# Mutating a nanobody against a RusA-like resolvase

The target, a RusA-like resolvase (possibly one domain of it) from unclassified Caudoviricetes: MKHETPALWRPVEGRLVIKMPFAKTNRAWFKSVLGSRIRPDWNGETKRWEIARDHFGPLVQALAQRYGKVDVYMDFRQTERCDTRCRNARSRECTCSCLGKSHGQGVSFGWKVVSDNHTMVRTTGTIRRHIVVERDEEE

The starting nanobody: DVQLQASGGGSVQAGGSLRLSCVASQNISDFYMMGWYRQVPGSQRERVALIMSSYTFYAGSVEGRFTISRDNAKNSIYLQMNNLKPEDSAVYYCRAYGDGSYWGQGTQVTVSS

Predicted complex (target, then binder):
Amino acid sequence: MKHETPALWRPVEGRLVIKMPFAKTNRAWFKSVLGSRIRPDWNGETKRWEIARDHFGPLVQALAQRYGKVDVYMDFRQTERCDTRCRNARSRECTCSCLGKSHGQGVSFGWKVVSDNHTMVRTTGTIRRHIVVERDEEE
Amino acid sequence: DVQLQASGGGSVQAGGSLRLSCVASQNISDFYMMGWYRQVPGSQRERVALIMSSYTFYAGSVEGRFTISRDNAKNSIYLQMNNLKPEDSAVYYCRAYGDGSYWGQGTQVTVSS
């Protein structure tokens, strides 16, 4: 049985958007990995899950463990410079032009990143970072 | 500084059981995932079991025989290993995932025929 690679999207603002293989157990799975109090929302029109933004780090890891790897897309406003707010940030989210490299002294969530690319989205003036995170199987 | 201390290893005959423990220096609710890995000399460490909140992942070779569990009150995770086989012999390590990943010291498990 082949795994289809799930995708997780963190837009500039708002909720995380997830595309993943259909399973009737998916809602229960989200709660089992992220806690019973989360409220995953299914959007039937787009066929995507939507989840509160605060779960970004753990959700990436959970998808990688379940499916072997995950495509992660992160959108950032195109800002003119990385400033001291980003470099001194204590949160796990970054919105600055350094694309997270200077954020919070390099907090990484412990992900196994195997690919990392950037693209300018000209129509919206955003920068999209695409990373691939793999399942932790060996060190 | 995160410290993880694993214990409970030892020698046992095939078919026997052992229970490994891993105690963390901080509240384990601060980690989003924890687990057990094992290593045979000359090989890479391999995943044995992981736990996130209430969801568990197991290597195929141990599924049905090993059970990972968590006790937040004792800042500990456990690995109950039943029906042990000689191929389960290894150094077992616990690992935690938070703002990075952290390894404990290993505990030796030896299963004789």
């Amino acid at each position: 049985m082949k795994h289809e690679t799930p995708a997780l999207w963190r837009p500039v603002e708002g909720r995380l958007v997830i595309k993943m293989p259909f399973a009737k157990t998916n809602r229960a799975w989200f709660k089992s990995v992220l806690g019973s109090r989360i409220r995953p929302d299914w959007n039937g029109e787009t066929k995507r899950w939507e989840i509160a933004r605060d779960h970004f780090g753990p959700l990436v890891q959970a998808l990688a463990q379940r499916y072997g790897k995950v495509d992660v897309y992160m959108d950032f406003r195109q800002t003119e410079r990385c400033d001291t707010r980003c470099r001194n940030a204590r949160s796990r989210e970054c919105t600055c032009s350094c694309l997270g490299k200077s954020h919070g002294q390099g907090v990484s969530f412990g992900w196994k990143v195997v690919s990392d690319n950037h693209t300018m989205v000209r129509t919206t003036g955003t920068i999209r970072r695409h990373i691939v995170v793999e399942r932790d199987e060996e060190e | 500084d995160v410290q993880l201390q694993a214990s409970g290893g030892g020698s046992v005959q095939a078919g026997g059981s052992l229970r490994l423990s891993c105690v963390a220096s901080q509240n384990i609710s601060d980690f989003y995932m924890m687990g057990w890995y094992r290593q045979v000399p000359g090989s890479q460490r391999e995943r044995v079991a992981l736990i996130m909140s209430s969801y568990t992942f197991y290597a195929g070779s141990v599924e049905g025989r090993f059970t990972i569990s968590r006790d937040n009150a004792k800042n500990s995770i456990y690995l109950q290993m039943n029906n042990l086989k000689p191929e389960d012999s290894a150094v077992y390590y616990c690992r935690a995932y938070g703002d990075g990943s952290y390894w404990g010291q290993g505990t030796q498990v030896t299963v004789s025929s």

The nanobody's CDR1 and CDR2 lay against target helices around Val33 and Gln61, while CDR3 reached the loop around Val107 and joined the framework in holding the acidic tail, Asp136 to Glu139. Numbering is sequential along each chain, and all mutations were in the binder. The structures and the effects of the mutations were predicted computationally, not measured. Each design was compared with the parent sequence, meaning the best so far.

## Tyr32Phe and Tyr55Gln

In CDR1, Tyr32 rested on target Pro58 and Gln61 and hydrogen-bonded to the Phe109 backbone. In CDR2, Tyr55 covered target Trp29, Ser32 and Val33. The design scored below the parent sequence and could not be placed reliably. Losing either the hydroxyl at 32 or the ring at 55 may have been responsible.

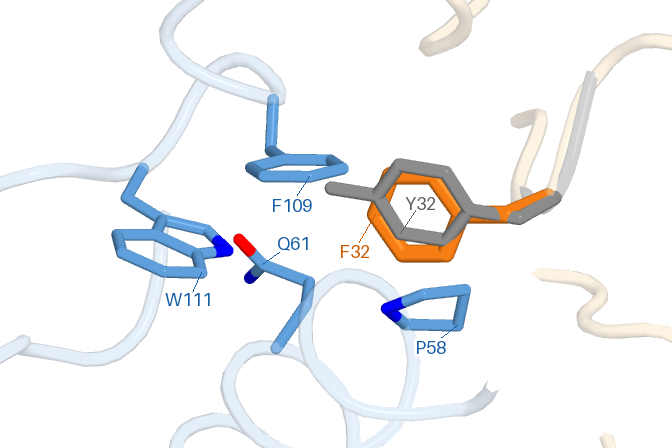
Tyr32Phe overlaid on the parent pose (old side chain gray, new orange), with target Pro58, Gln61 and Phe109 in blue. Each close-up shows one of several predicted models, with close polar atoms joined by dashes; the description keeps to bonds found in a majority of the models.

## Tyr55Phe and Tyr97His

Tyr55, beside target Trp29, lost its hydroxyl, and histidine replaced CDR3's Tyr97, which hydrogen-bonded to target Asp136. The modelled interface deteriorated. The pose was uncertain, so a disrupted bond to Asp136 was only one possible cause.

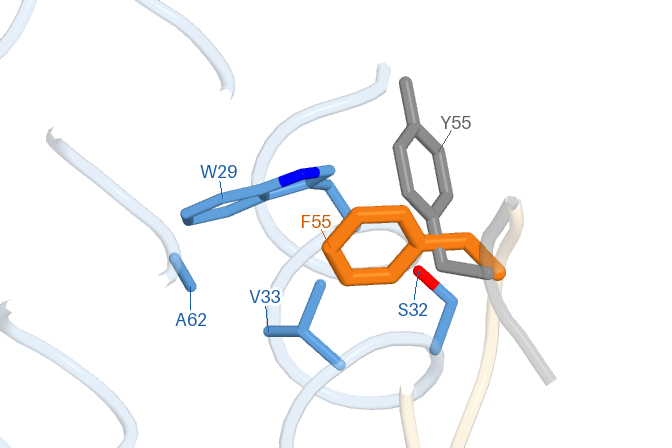
Tyr55Phe overlaid on the parent pose, near target Trp29, Ser32 and Val33.

## Ser53Ala and Asp99Tyr

Ser53 in CDR2 touched target Val33, and Asp99 in CDR3 touched target Val107. This design scored far above the parent sequence, and both mutations were kept. Tyr99 spread across target Arg90, His103, Gly104, Val107 and Phe109, hydrogen-bonding to His103, while Ala53 only grazed the target. The ring's extra packing plausibly helped, although neither mutation was tested alone.

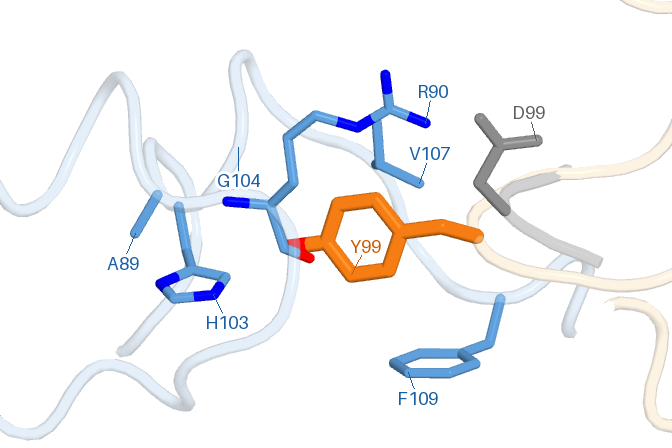
Asp99Tyr among target Arg90, His103, Val107 and Phe109.

## Tyr32Phe, Gly100Thr and Ser101Asn

Tyr32 now hydrogen-bonded to both target Gln61 and the Phe109 backbone, while CDR3's Gly100 and Ser101 skimmed target Gly110. A much weaker binder was predicted. Phe32 lost both hydrogen bonds, which may have outweighed Asn101's new bond to the target Gly110 backbone.

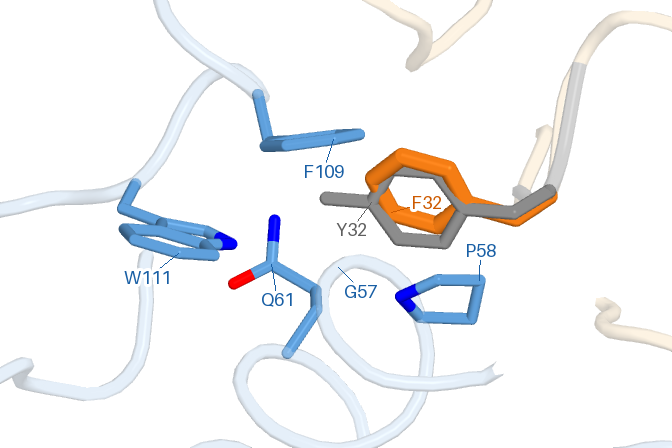
Tyr32Phe beside target Pro58, Gln61 and Phe109.

## Tyr32His and Ala53Ser

Tyr32 bridged target Gln61 and Phe109, and Ala53 lay loosely along target Lys31 to Gly35. The design fell far below the parent sequence, with no dependable pose. Histidine may have been too short to maintain the bridge.

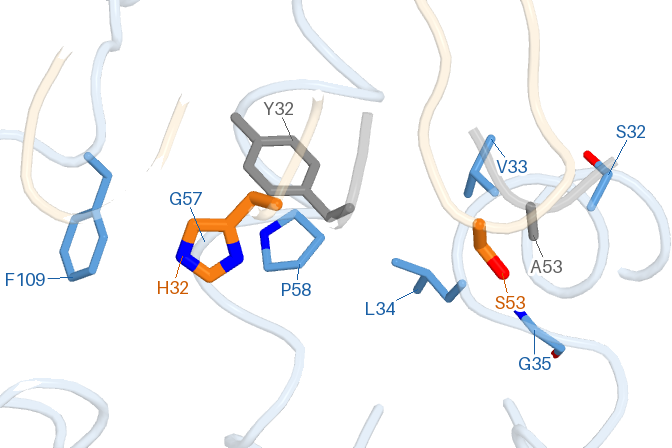
Tyr32His and Ala53Ser with target Val33, Pro58 and Phe109.

## Tyr32Ile and Ala53Pro

The same positions, facing target Pro58 and Val33 respectively, received a branched aliphatic residue and a proline. The modelled interface deteriorated sharply, and its geometry was uncertain. Isoleucine offered neither ring nor hydroxyl, and proline could have distorted CDR2.

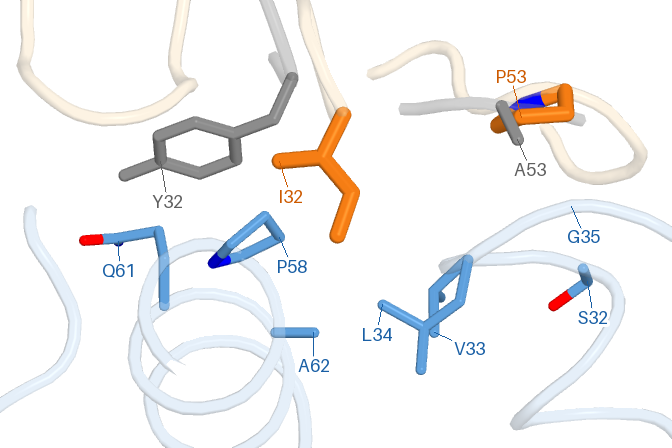
Tyr32Ile and Ala53Pro with target Val33, Pro58 and Gln61.

## Ala53Ile and Gly98Glu

Two small residues grew: Ala53, near target Val33, and CDR3's Gly98, which brushed target Phe109. The result was expected to bind much more weakly. Ile53 packed against target Val33, Leu34 and Gly35, but Glu98 found no new partner, and framework Arg47 came away from target Arg135. Added bulk may have shifted the binder.

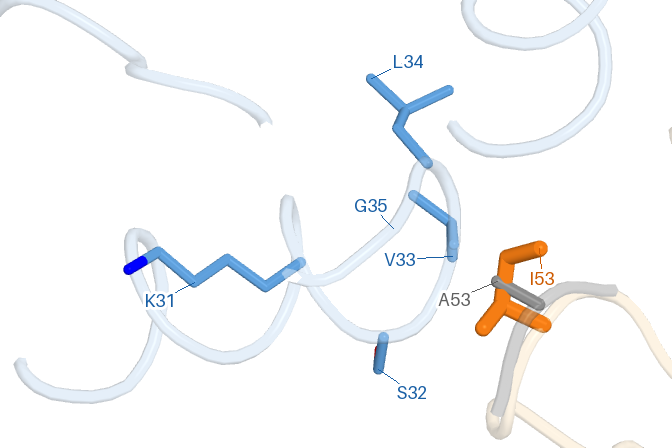
Ala53Ile along target Lys31 to Gly35.

## Met33Leu, Arg95Asn and Tyr99Val

CDR1's Met33 touched target Gln61, CDR3's Arg95 formed salt bridges with target Asp136 and Glu139, and Tyr99 covered target Val107 and its neighbours. The design scored far below the parent sequence. No reliable pose emerged, but removing a positive charge from beside the acidic tail was a plausible cost, as was shrinking residue 99.

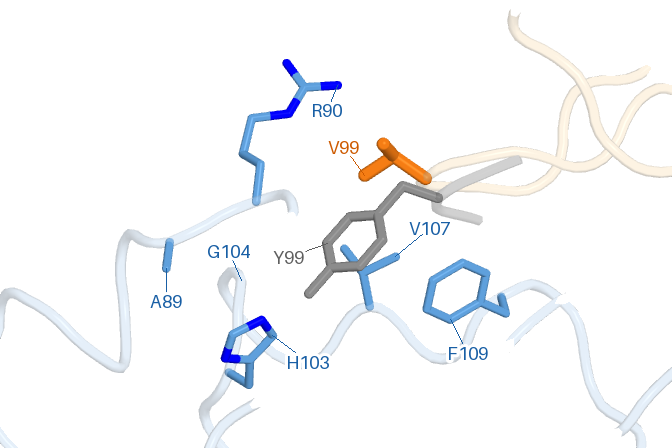
Tyr99Val overlaid on the parent pose, near target Arg90, His103 and Val107.

## Ala53Ser, Ser54Glu and Tyr99Asp

Ala53 and Tyr99, by target Val33 and Val107, reverted to their starting residues. Ser54, whose backbone bonded to that of target Ser32, became acidic. Predicted binding was much weaker, and the placement was unclear. Undoing the earlier favorable pair probably contributed.

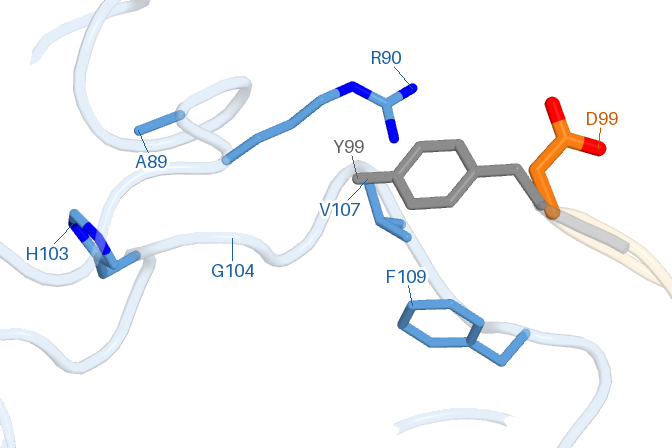
Tyr99Asp with target Arg90, His103 and Phe109.

## Leu50Val and Gly100Arg

CDR2's Leu50 leaned on target Gln65, and Gly100 skimmed target Val107, Phe109 and Gly110. The modelled interface improved, making this the parent sequence. Val50 only grazed target Gln65, and Arg100 lightly met target Ser108 to Gly110, so the contacts did not explain the gain.

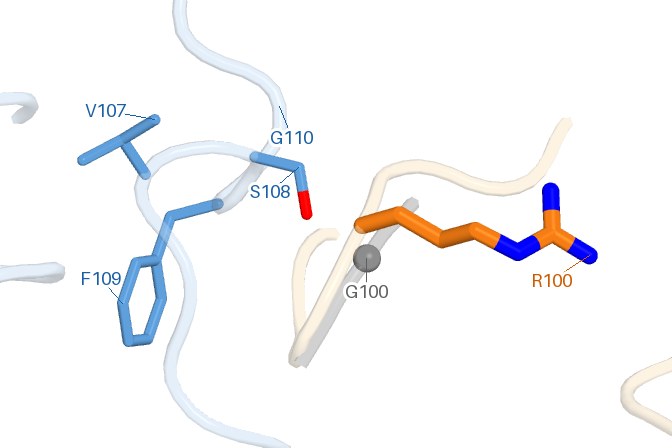
Gly100Arg beside target Val107 to Gly110.

## Met52Tyr, Ala53His and Tyr55Asn

In CDR2, Met52 nestled among target Val33, Pro58 and Ala62, Ala53 sat near target Gly35, and Tyr55 rested on target Trp29. This combination scored far below the parent sequence and gave no trustworthy pose. A rigid ring may have fitted the hydrophobic patch less well than flexible methionine.

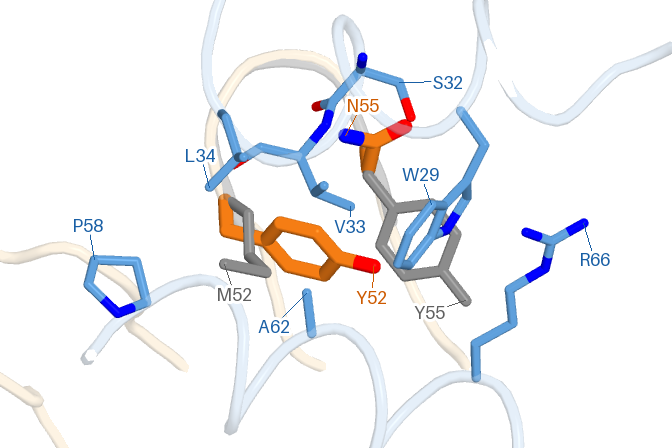
Met52Tyr and Tyr55Asn overlaid on the parent pose, with target Trp29, Val33, Pro58 and Ala62.

## Tyr32Phe and Tyr97Leu

Tyr32 still bonded to target Gln61 and Phe109, while Tyr97 now lay against target Gly110. The modelled interface deteriorated greatly. Leu97 retained that contact and Phe32 still packed against target Pro58 and Phe109, but without hydrogen bonds, again suggesting that the hydroxyl mattered.

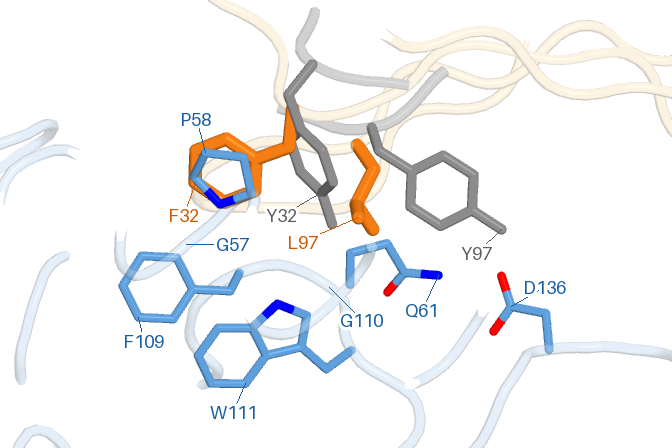
Tyr32Phe and Tyr97Leu with target Pro58, Gln61, Phe109 and Gly110.

## Ser54Ala and Tyr55Leu

Both original residues made backbone hydrogen bonds to target Ser32, and Tyr55 also covered target Trp29 and Val33. A far weaker binder was expected, with its position unresolved. Side chains influence loop shape, so these mutations might have disturbed the backbone bonds indirectly.

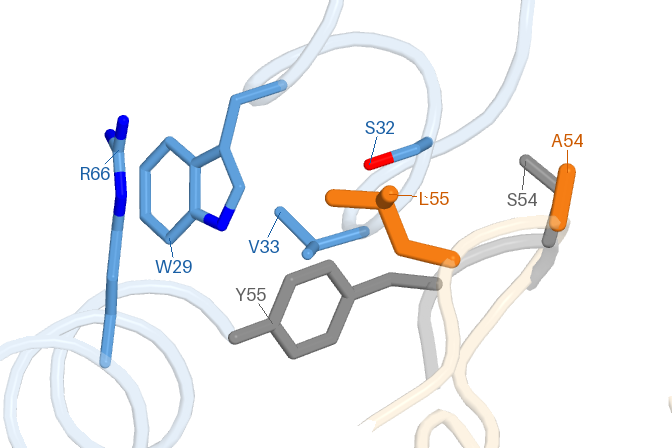
Ser54Ala and Tyr55Leu near target Trp29, Ser32 and Val33.

## Tyr55Thr and Tyr97Phe

Tyr55, on target Trp29, became small and polar, and Tyr97, on target Gly110, lost its hydroxyl. The design scored above the parent sequence and replaced it. Thr55 gave up target Trp29 but added hydrogen bonds to target Ser32, which may have compensated. Phe97 kept its contact, and binder Phe57 settled against target Gln65 and Arg66.

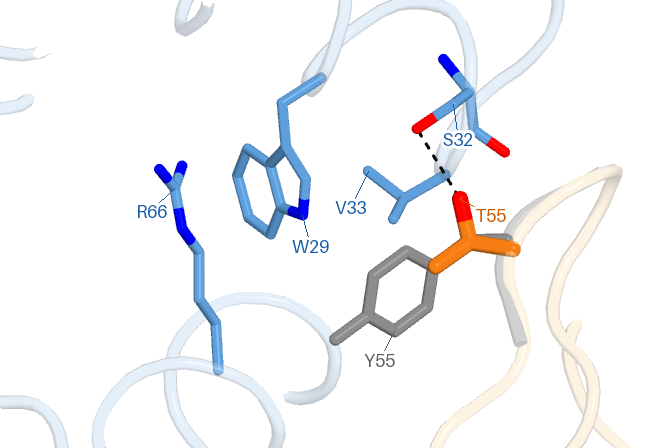
Tyr55Thr with target Trp29, Ser32 and Val33.

## Thr55Tyr, Phe57Ser and Tyr99Glu

Thr55 bonded to target Ser32, CDR2's Phe57 touched target Gln65 and Arg66, and Tyr99 now lay against target Arg92, Val107 and Phe109. Stronger binding was predicted, and all three mutations were carried forward. Glu99 formed a salt bridge with target Arg90 while keeping backbone bonds to Ser108 and Phe109. Tyr55 regained target Trp29, Ser57 made little contact, and binder Arg47 paired with target Glu137. Better charge pairing was a likely contributor.

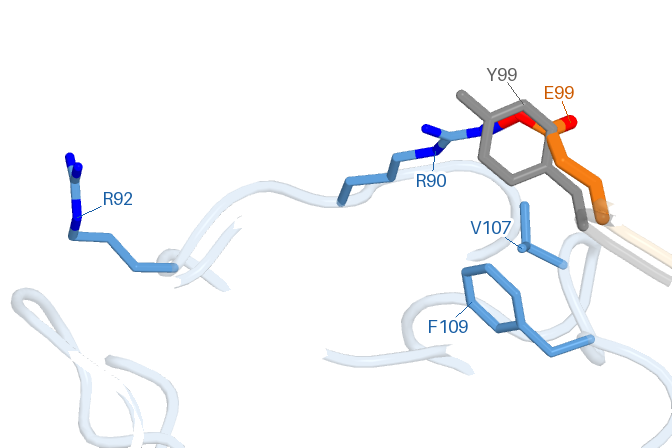
Tyr99Glu among target Arg90, Arg92, Val107 and Phe109.

## Met33Ile and Gly98Met

Met33 spanned target Gln61 and Gln65, and Gly98 lay close to target Phe109. The design landed far below the parent sequence. Ile33 reached only Gln61, Met98 brushed target Arg92, and binder Tyr32 lost both hydrogen bonds. Either mutation might have pushed that tyrosine out of place.

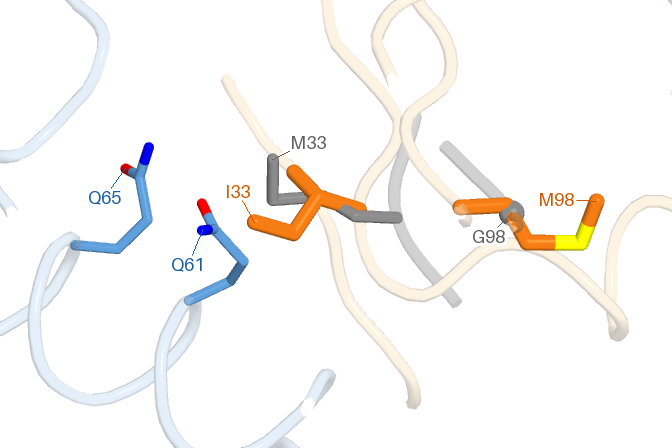
Met33Ile and Gly98Met with target Gln61 and Gln65.

## Met52Tyr and Ser57Lys

Met52 contacted target Val33 and Ala62, whereas Ser57 scarcely reached target Gln65. The modelled interface became much poorer, leaving the pose in doubt. Tyrosine may again have crowded the helices, or lysine may have been repelled by target Arg66.

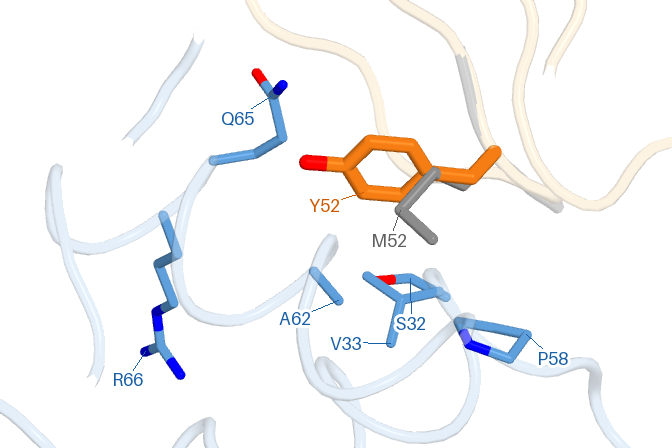
Met52Tyr overlaid on the parent pose, near target Val33, Pro58 and Ala62.

## Ser54Tyr and Arg100Tyr

Tyrosines replaced Ser54, backbone-bonded to target Ser32, and Arg100, at the edge of target Ser108 to Gly110. This design was expected to be a much weaker binder. Without a reliable pose the cause remained unclear, though crowding at position 54 was possible.

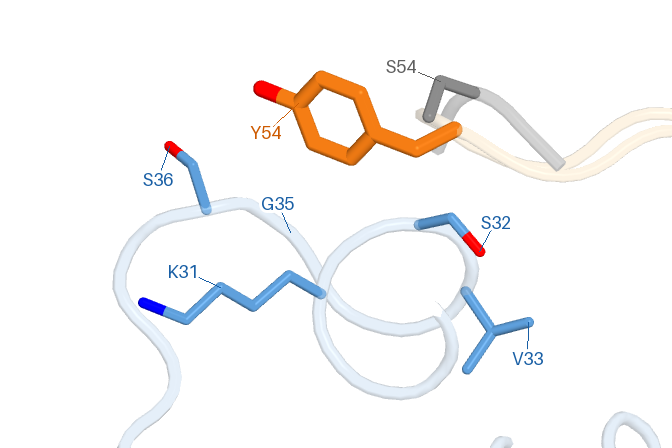
Ser54Tyr overlaid on the parent pose, near target Lys31, Ser32 and Gly35.

## The resulting sequence and what the target favors

The best design came from Thr55Tyr, Phe57Ser and Tyr99Glu. It scored far above the start, had a confidently predicted interface, and carried the net mutations Leu50Val, Ser53Ala, Phe57Ser, Tyr97Phe, Asp99Glu and Gly100Arg.

Its sequence: DVQLQASGGGSVQAGGSLRLSCVASQNISDFYMMGWYRQVPGSQRERVAVIMASYTSYAGSVEGRFTISRDNAKNSIYLQMNNLKPEDSAVYYCRAFGERSYWGQGTQVTVSS

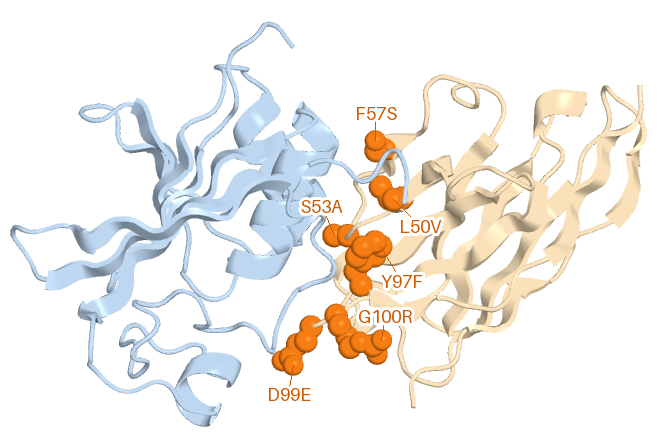
The final complex, with the target pale blue, the binder pale orange and side chains that differ from the start as orange spheres.

Because mutations always came in groups, preferences at single positions remained inferences. Against the target's helices, the predictions favored binder Tyr32, with both ring and hydroxyl, flexible methionines at 33 and 52, and small residues at 53 and 54, whose backbones bonded to target Ser32. Position 55 accepted tyrosine for packing or threonine for hydrogen bonding.

In CDR3, they favored an aromatic residue at 97, glycine at 98, and at 99 either a broadly packing tyrosine or a glutamate reaching target Arg90. The acidic tail was met by the binder's positive Arg47 and Arg95, supported by framework Tyr37, Gln44, Arg45 and Trp103.

The predictions argued against replacing Tyr32, adding bulk at 52 to 54 or 98, and, more tentatively, removing the charge at 95.